# Reading a minibinder interface on PyrR

The binder covers a surface of the bifunctional protein PyrR from *Pseudomonas fluorescens* where a helix, a strand and nearby loops present a mix of charged and hydrophobic side chains. All structures and binding effects described here are computed predictions, and none has been measured.

Target sequence: MSLPNPAALISQMAADLNAHLAQRAISEPRFIGIRTGGVWVAQALLEALGSDSPLGTLDVSFYRDDFSQNGLHPQVRPSELPFEIEGQHLVLIDDVLMSGRTIRAALNELFDYGRPASVTLVCLLDLNAAELPIRPNVVGATLSLAAHERVKLSGPAPLQLELQDLAL

Starting 85-residue minibinder: GEEDYYLFYKKDGGLYQYDYNTGEETFLADVKSSKQFDKLMLNYVLDLMEEYAEKGNWYFELHFESDPEDLNPLEVIFYEDDDDN

In silico complex, binder last:
Amino acid sequence: MSLPNPAALISQMAADLNAHLAQRAISEPRFIGIRTGGVWVAQALLEALGSDSPLGTLDVSFYRDDFSQNGLHPQVRPSELPFEIEGQHLVLIDDVLMSGRTIRAALNELFDYGRPASVTLVCLLDLNAAELPIRPNVVGATLSLAAHERVKLSGPAPLQLELQDLAL
Amino acid sequence: GEEDYYLFYKKDGGLYQYDYNTGEETFLADVKSSKQFDKLMLNYVLDLMEEYAEKGNWYFELHFESDPEDLNPLEVIFYEDDDDN
């Protein structure tokens, strides 16, 4: 299996995102990348869009523990959001969508800051392995990997995909 | 594919779920503040999402509404994938 070129995927994703936002009459989307690969993808996407919009970042590594216990702890959440969340149309960007658990954690964190008006989910790759009923609104490519295969995104420049075979 | 519609909203200081498919309104929790309301609502939506994950072949969309009244509704739609996947 040959892996797709991230730059080509990003170009197509930019076109698809513009169409998605236009269809919904969203003129001032707020961009948020999930660290770390999602931030790299978001940066490349903004460049492809020709946008100087500020980029927010989320770090969801702190959601490993039971979510219901703590909820809010700003000092342990090194996310950087240079805009308000309340009432905003968000574009949430990740690099690889697998189980959907990262997206669930990101939504949970975003609601600590406010209630958005919408959330558009963008990912570079969808591995078609969701454990949650989550689908991207914009996707670069959908890949079906064997149980012994993994894909890794490296970057930030250049973005490159690597297929890893764990069964040797 | 099938579609299942839910509405989550604030009514008389409580969080409610309305299931459009059954016509049932369910009281979920008391709410002390508007900020606590949004977070609590999301938690119930995430629980519903887990329930649909167990069914397989479903995905969902969230339709957030800006509402100047006390309702603050969130419409949640689950879509069942067609057989060709």

Each mutant is compared with the baseline, the best design so far. Residues belong to the binder unless marked as the target's.

## The helix and strands

Do Asp38→Leu, Glu50→Val, Phe60→Ala and Asp81→Leu damage binding? They do; predicted binding suffers. In the baseline, helix residues Asp38 and Glu50 and loop residue Asp81 form salt bridges with target arginines, while strand residue Phe60 rests on target Pro133 and Ile134. The mutant cannot be placed reliably, but stripping acids from opposite an arginine-rich surface is a plausible cost.

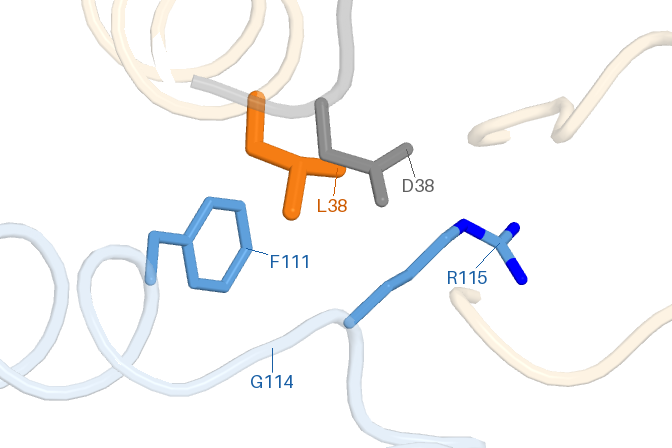
Asp38→Leu near target Phe111 and Arg115, with the old side chain gray, the new one orange and target residues blue. Dashes in these pictures mark polar contacts in a single prediction; a bond that most other predictions lack is treated as absent in the text.

Is binding stronger or weaker with Glu50→Asp and Ala53→Trp in the helix? Weaker, by prediction. Glu50 reaches target Arg101 and Arg104, and Ala53 sits against target Leu132. A shorter acid may reach less well and tryptophan may crowd the site, though the new geometry is uncertain.

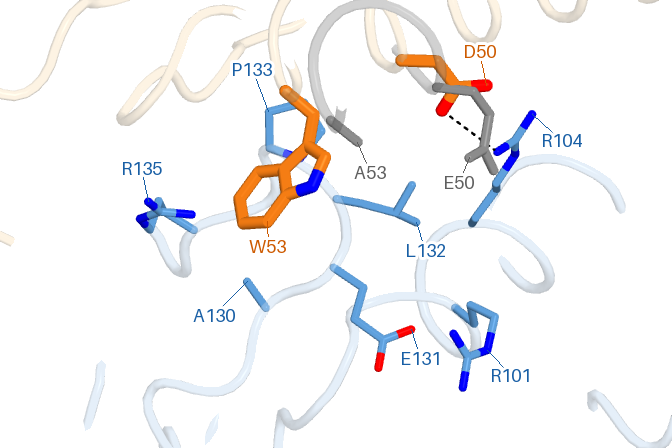
Glu50→Asp and Ala53→Trp near target Arg101, Arg104 and Leu132.

How do Ser34→Lys, Phe60→Val, Leu74→Val and Phe78→Met alter recognition? Predicted recognition improves, and all four enter the baseline. On the helix, Lys34 forms a salt bridge with target Glu86, where serine had no lasting partner. In the strands, Val60 keeps the backbone hydrogen bond to target Pro133, the packing of both phenylalanines disappears, and position 74 still grazes target Arg115. The new charge pair may explain the gain, but it is not tested alone.

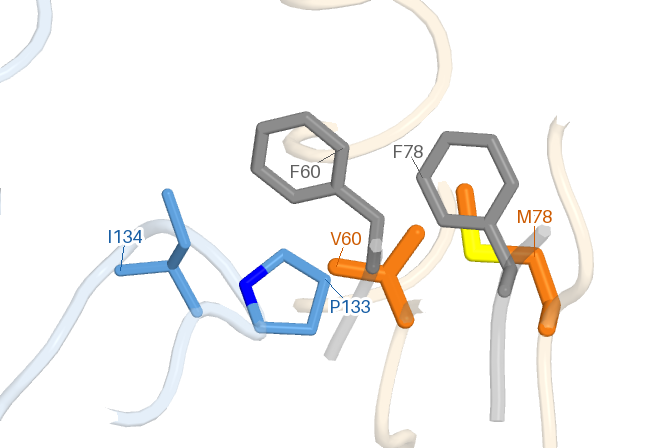
Phe60→Val and Phe78→Met near target Pro133 and Ile134.

Where does the mutant with Lys35→Asn, Leu46→Trp, Glu50→Tyr and Val74→Gln stand? Far behind the baseline in predicted binding. Lys35 hydrogen-bonds to the backbone of target Asp112, Leu46 and Glu50 engage target Arg104, and Val74 is peripheral. No dependable complex emerges for the mutant; two bulky rings and a missing acid may suit that arginine poorly.

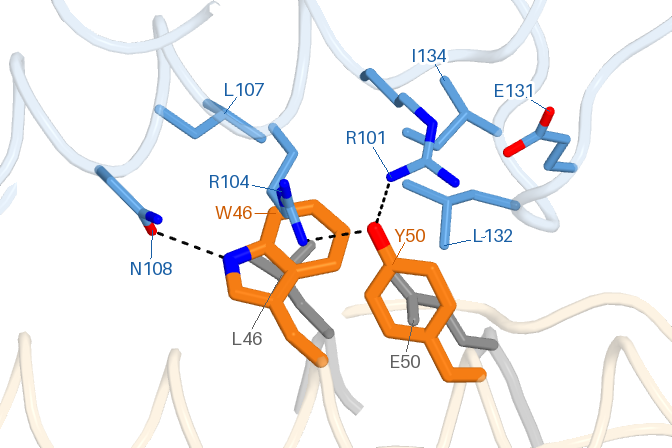
Leu46→Trp and Glu50→Tyr near target Arg104, Leu107 and Leu132.

## The loop and its neighbours

Do His63→Asp, Glu65→Asn and Glu75→Asp weaken binding? No, they are predicted to strengthen it greatly, and all are kept. None of the old residues holds a steady contact. Now loop residue Asn65 pairs its backbone with target Ala117, which Asp63 brushes, while strand residue Asp75 stays unengaged. Nearby, Leu62 gains packing and a backbone hydrogen bond with target Val119, and Glu61 pairs with target Arg24. The loop seems to settle along the target's strand, though no single substitution can be credited.

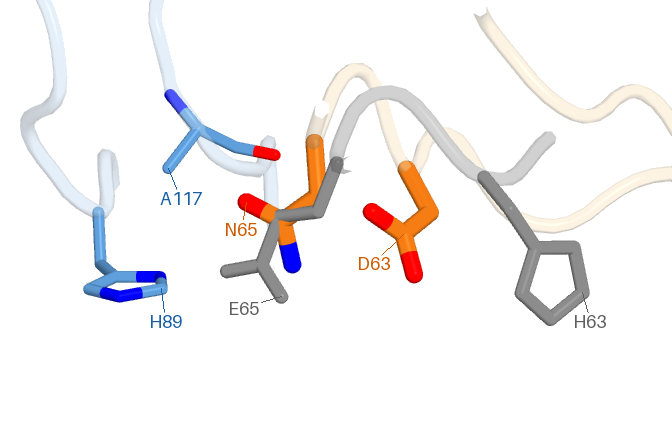
His63→Asp and Glu65→Asn near target His89 and Ala117.

What verdict would you give Asp38→Val, Lys39→Ser, Leu62→Pro and Ser66→Trp? Very unfavourable; predicted binding falls sharply. Asp38 and Lys39 normally pair with target Arg115 and Asp112, Leu62 bonds to target Val119, and Ser66 skims target Arg115. The mutant's placement is unresolved, but both charges are gone and proline cannot donate a backbone hydrogen bond.

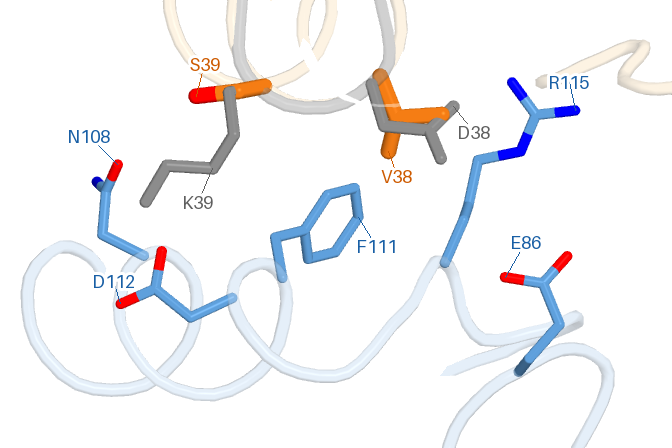
Asp38→Val and Lys39→Ser, overlaid on the baseline pose, near target Asp112 and Arg115.

Do Asp47→Gly, Glu50→Ser and Leu62→Lys damage binding? They do; modelled binding suffers badly. Both helix acids form salt bridges with target Arg104 in the baseline, and Leu62 lies against target Val119. Without a trustworthy structure, the suspects are the lost acids, a helix loosened by glycine and a charge at a hydrophobic contact.

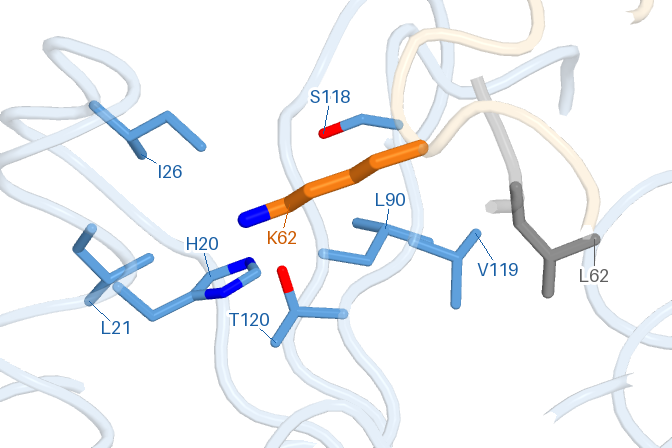
Leu62→Lys, overlaid on the baseline pose, near target Leu90 and Val119.

Does Met78→Phe make binding stronger or weaker? Stronger, by prediction, so the original phenylalanine returns to the baseline. Either strand residue only grazes target Pro133, suggesting an indirect effect. Val60, Leu62 and Val74 gain packing against target Pro133, Leu107 and Arg115, respectively, although some helix contacts fade. The ring may support the binder's own fold.

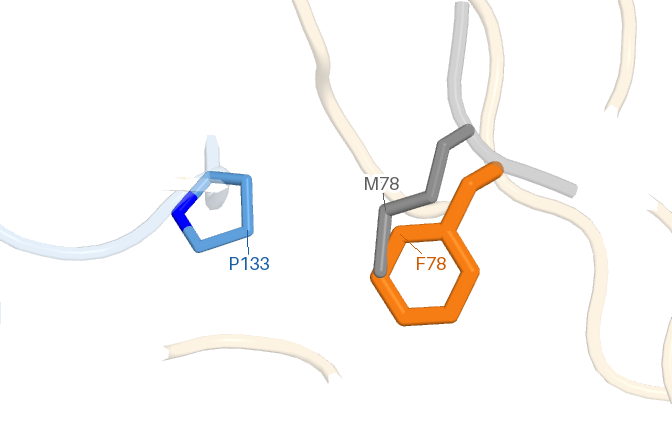
Met78→Phe beside target Pro133.

How do Leu46→Phe, Asp63→Asn and Asp75→Glu alter recognition? Predicted recognition worsens. Phe46 keeps leucine's contact with target Arg104 and adds target Leu107. Asn63 loses a light touch on target Ala117 and Ser118, and position 75 remains uninvolved. The salt bridge from Glu61 to target Arg24 also disappears, so losses around the loop may outweigh the extra helix packing.

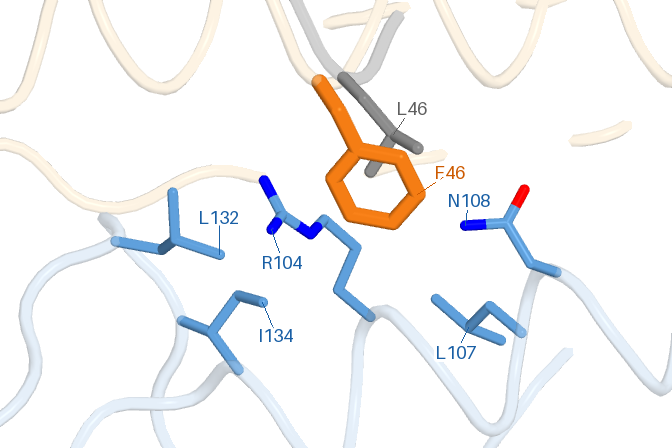
Leu46→Phe near target Arg104, Leu107 and Asn108.

Where do the strand substitutions Trp58→Phe and Tyr59→Thr leave the binder? Far behind the baseline in computed binding. Trp58 skims target Pro133 and Tyr59 lies against target Arg135, whereas neither replacement holds a contact. Val60, Glu61 and Leu62 lose interactions too, suggesting that one or both original rings help position this stretch.

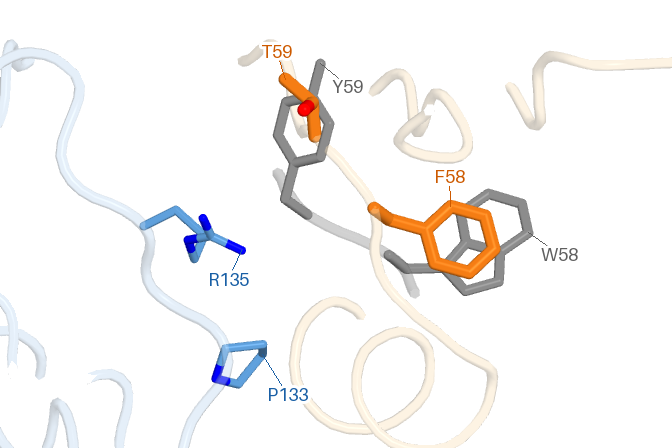
Trp58→Phe and Tyr59→Thr near target Pro133 and Arg135.

Do Leu62→Pro, Asp63→Asn and Phe78→Ile weaken binding? Yes, the predicted loss is large. Pro62 gives up leucine's packing on target Leu107 and Val119 and its backbone bond to the latter. Asn63 stays marginal, and Ile78 loses a faint contact with target Pro133. Backbone bonds from Val60 and Phe64 vanish as well, as might happen if proline distorts the loop.

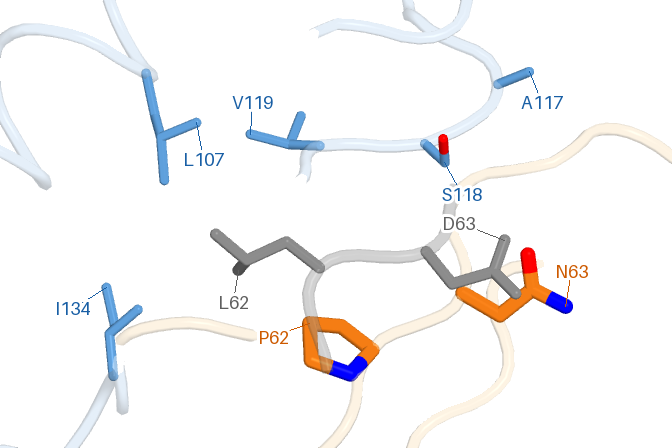
Leu62→Pro and Asp63→Asn near target Leu107, Ala117 and Val119.

What is your verdict on Glu50→Asp with Leu62→Val? Very unfavourable; computed binding drops steeply. Asp50 retains the salt bridge to target Arg104, but Val62 loses leucine's hold on target Leu107 and Val119, and Asn65 loses its backbone bond to target Ala117. This suggests that position 62 needs leucine's reach and shape, although the shorter acid may contribute.

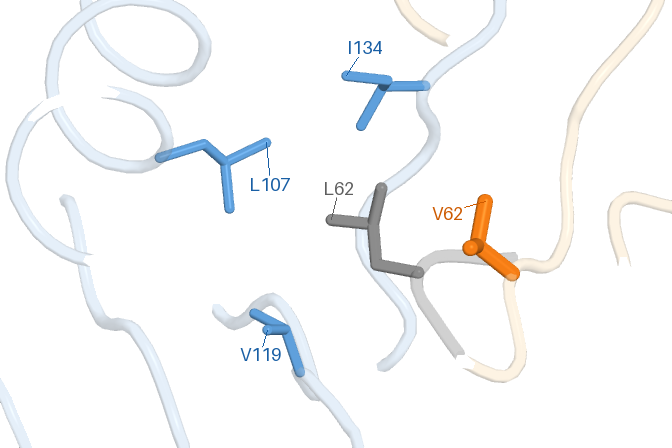
Leu62→Val near target Leu107, Val119 and Ile134.

## The helix face and its surroundings

Do Leu42→Lys and Ala53→Arg damage binding? They do; predicted binding suffers severely. Leu42 nestles against target Leu107, Asn108 and Phe111, while Ala53 lightly meets the target loop around Leu132. The mutant has no reliable bound arrangement, but lysine's charge probably fits the largely hydrophobic patch poorly.

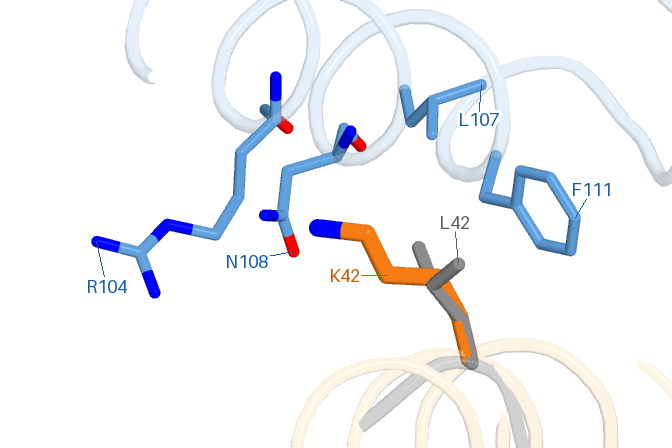
Leu42→Lys, overlaid on the baseline pose, near target Leu107, Asn108 and Phe111.

Which word fits binding with Asn43→His and Asp63→Ala, stronger or weaker? Stronger, in the prediction, and both join the baseline. His43 loses asparagine's slight contact with target Asn108, and Ala63 brushes target Ala117 and Ser118 as aspartate does. Tyr52 and Tyr59 gain packing on target Pro133, while Val60 and Leu62 lose some of theirs. These exchanges do not clearly explain the gain.

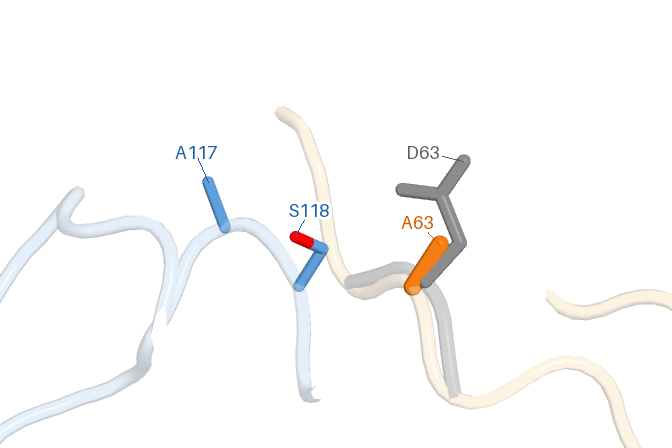
Asp63→Ala near target Ala117 and Ser118.

How do Asp38→Ala and Pro68→Ile alter recognition? Modelled recognition worsens greatly. Ala38 still touches target Arg115 but cannot form aspartate's salt bridge. Loop position 68 has no steady partner either way, so the lost charge is the visible suspect, though replacing proline could also change the loop.

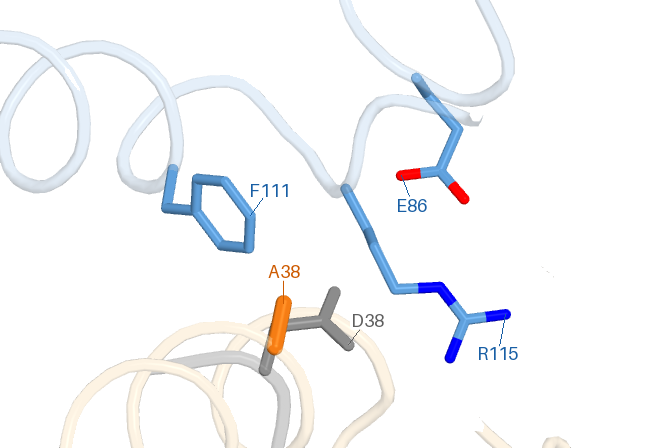
Asp38→Ala near target Glu86, Phe111 and Arg115.

Where does the mutant with Lys39→His, Ala53→Met, Tyr59→Leu and Val60→Trp stand? Far behind the baseline in expected binding. His39 trades the salt bridge with target Asp112 for a hydrogen bond and nearby packing, and Met53 presses closer to target Leu132 and Pro133. Leu59 loses tyrosine's contacts, while Trp60 meets target Ile134 and Arg135 but forfeits the backbone bond to target Pro133. The added packing apparently cannot repay these losses.

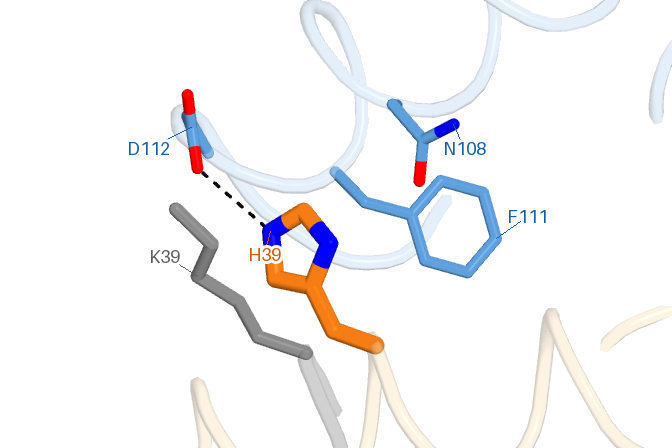
Lys39→His near target Asn108, Phe111 and Asp112.

Do Leu46→Gln and Asp70→Arg weaken binding? No, predicted binding looks about the same, and the baseline stays as it is. Gln46 lies against target Arg104 as leucine does and adds a hydrogen bond to target Asn108, while Met49 loses contact with target Ile134. Loop position 70 engages nothing steadily in either form. Position 46 thus seems to accept a polar side chain of similar size.

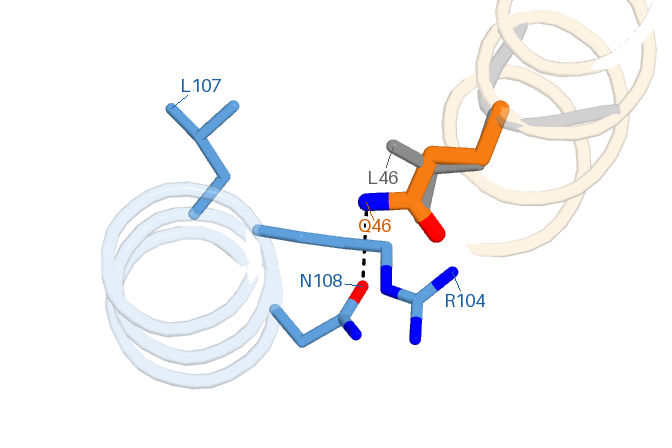
Leu46→Gln near target Arg104, Leu107 and Asn108.

## The whole interface

The best design carries Ser34→Lys, Asn43→His, Phe60→Val, His63→Ala, Glu65→Asn, Leu74→Val and Glu75→Asp, and is predicted to bind far better than the start.

Its sequence: GEEDYYLFYKKDGGLYQYDYNTGEETFLADVKSKKQFDKLMLHYVLDLMEEYAEKGNWYVELAFNSDPEDLNPVDVIFYEDDDDN

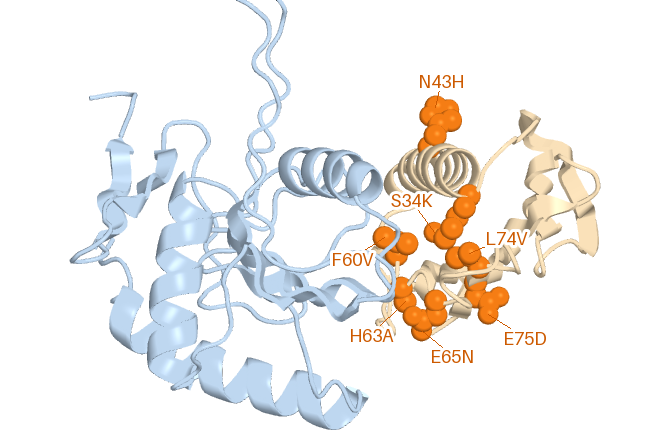
The final complex, with the target pale blue, the binder pale orange and side chains that differ from the start as orange spheres.

The predictions favour complementary charges around a hydrophobic centre. Lys34 and Lys39 meet target Glu86 and Asp112, while Asp38, Glu50 and Asp81 meet target Arg115, Arg104 and Arg135. Met41, Leu42 and Phe64 cover target Phe111.

They also favour backbone pairing from Val60, Leu62 and Phe64 to target Pro133, Val119 and Ala117, supported by leucine at 62 and aromatic rings at 59 and 78. Position 46 appears to suit leucine or glutamine.

Because most substitutions come in groups, the cautions are inferences: avoid removing the acids at 38 and 50, putting charge at 42 or 62, using proline or valine at 62, and adding bulk at 46 or 53.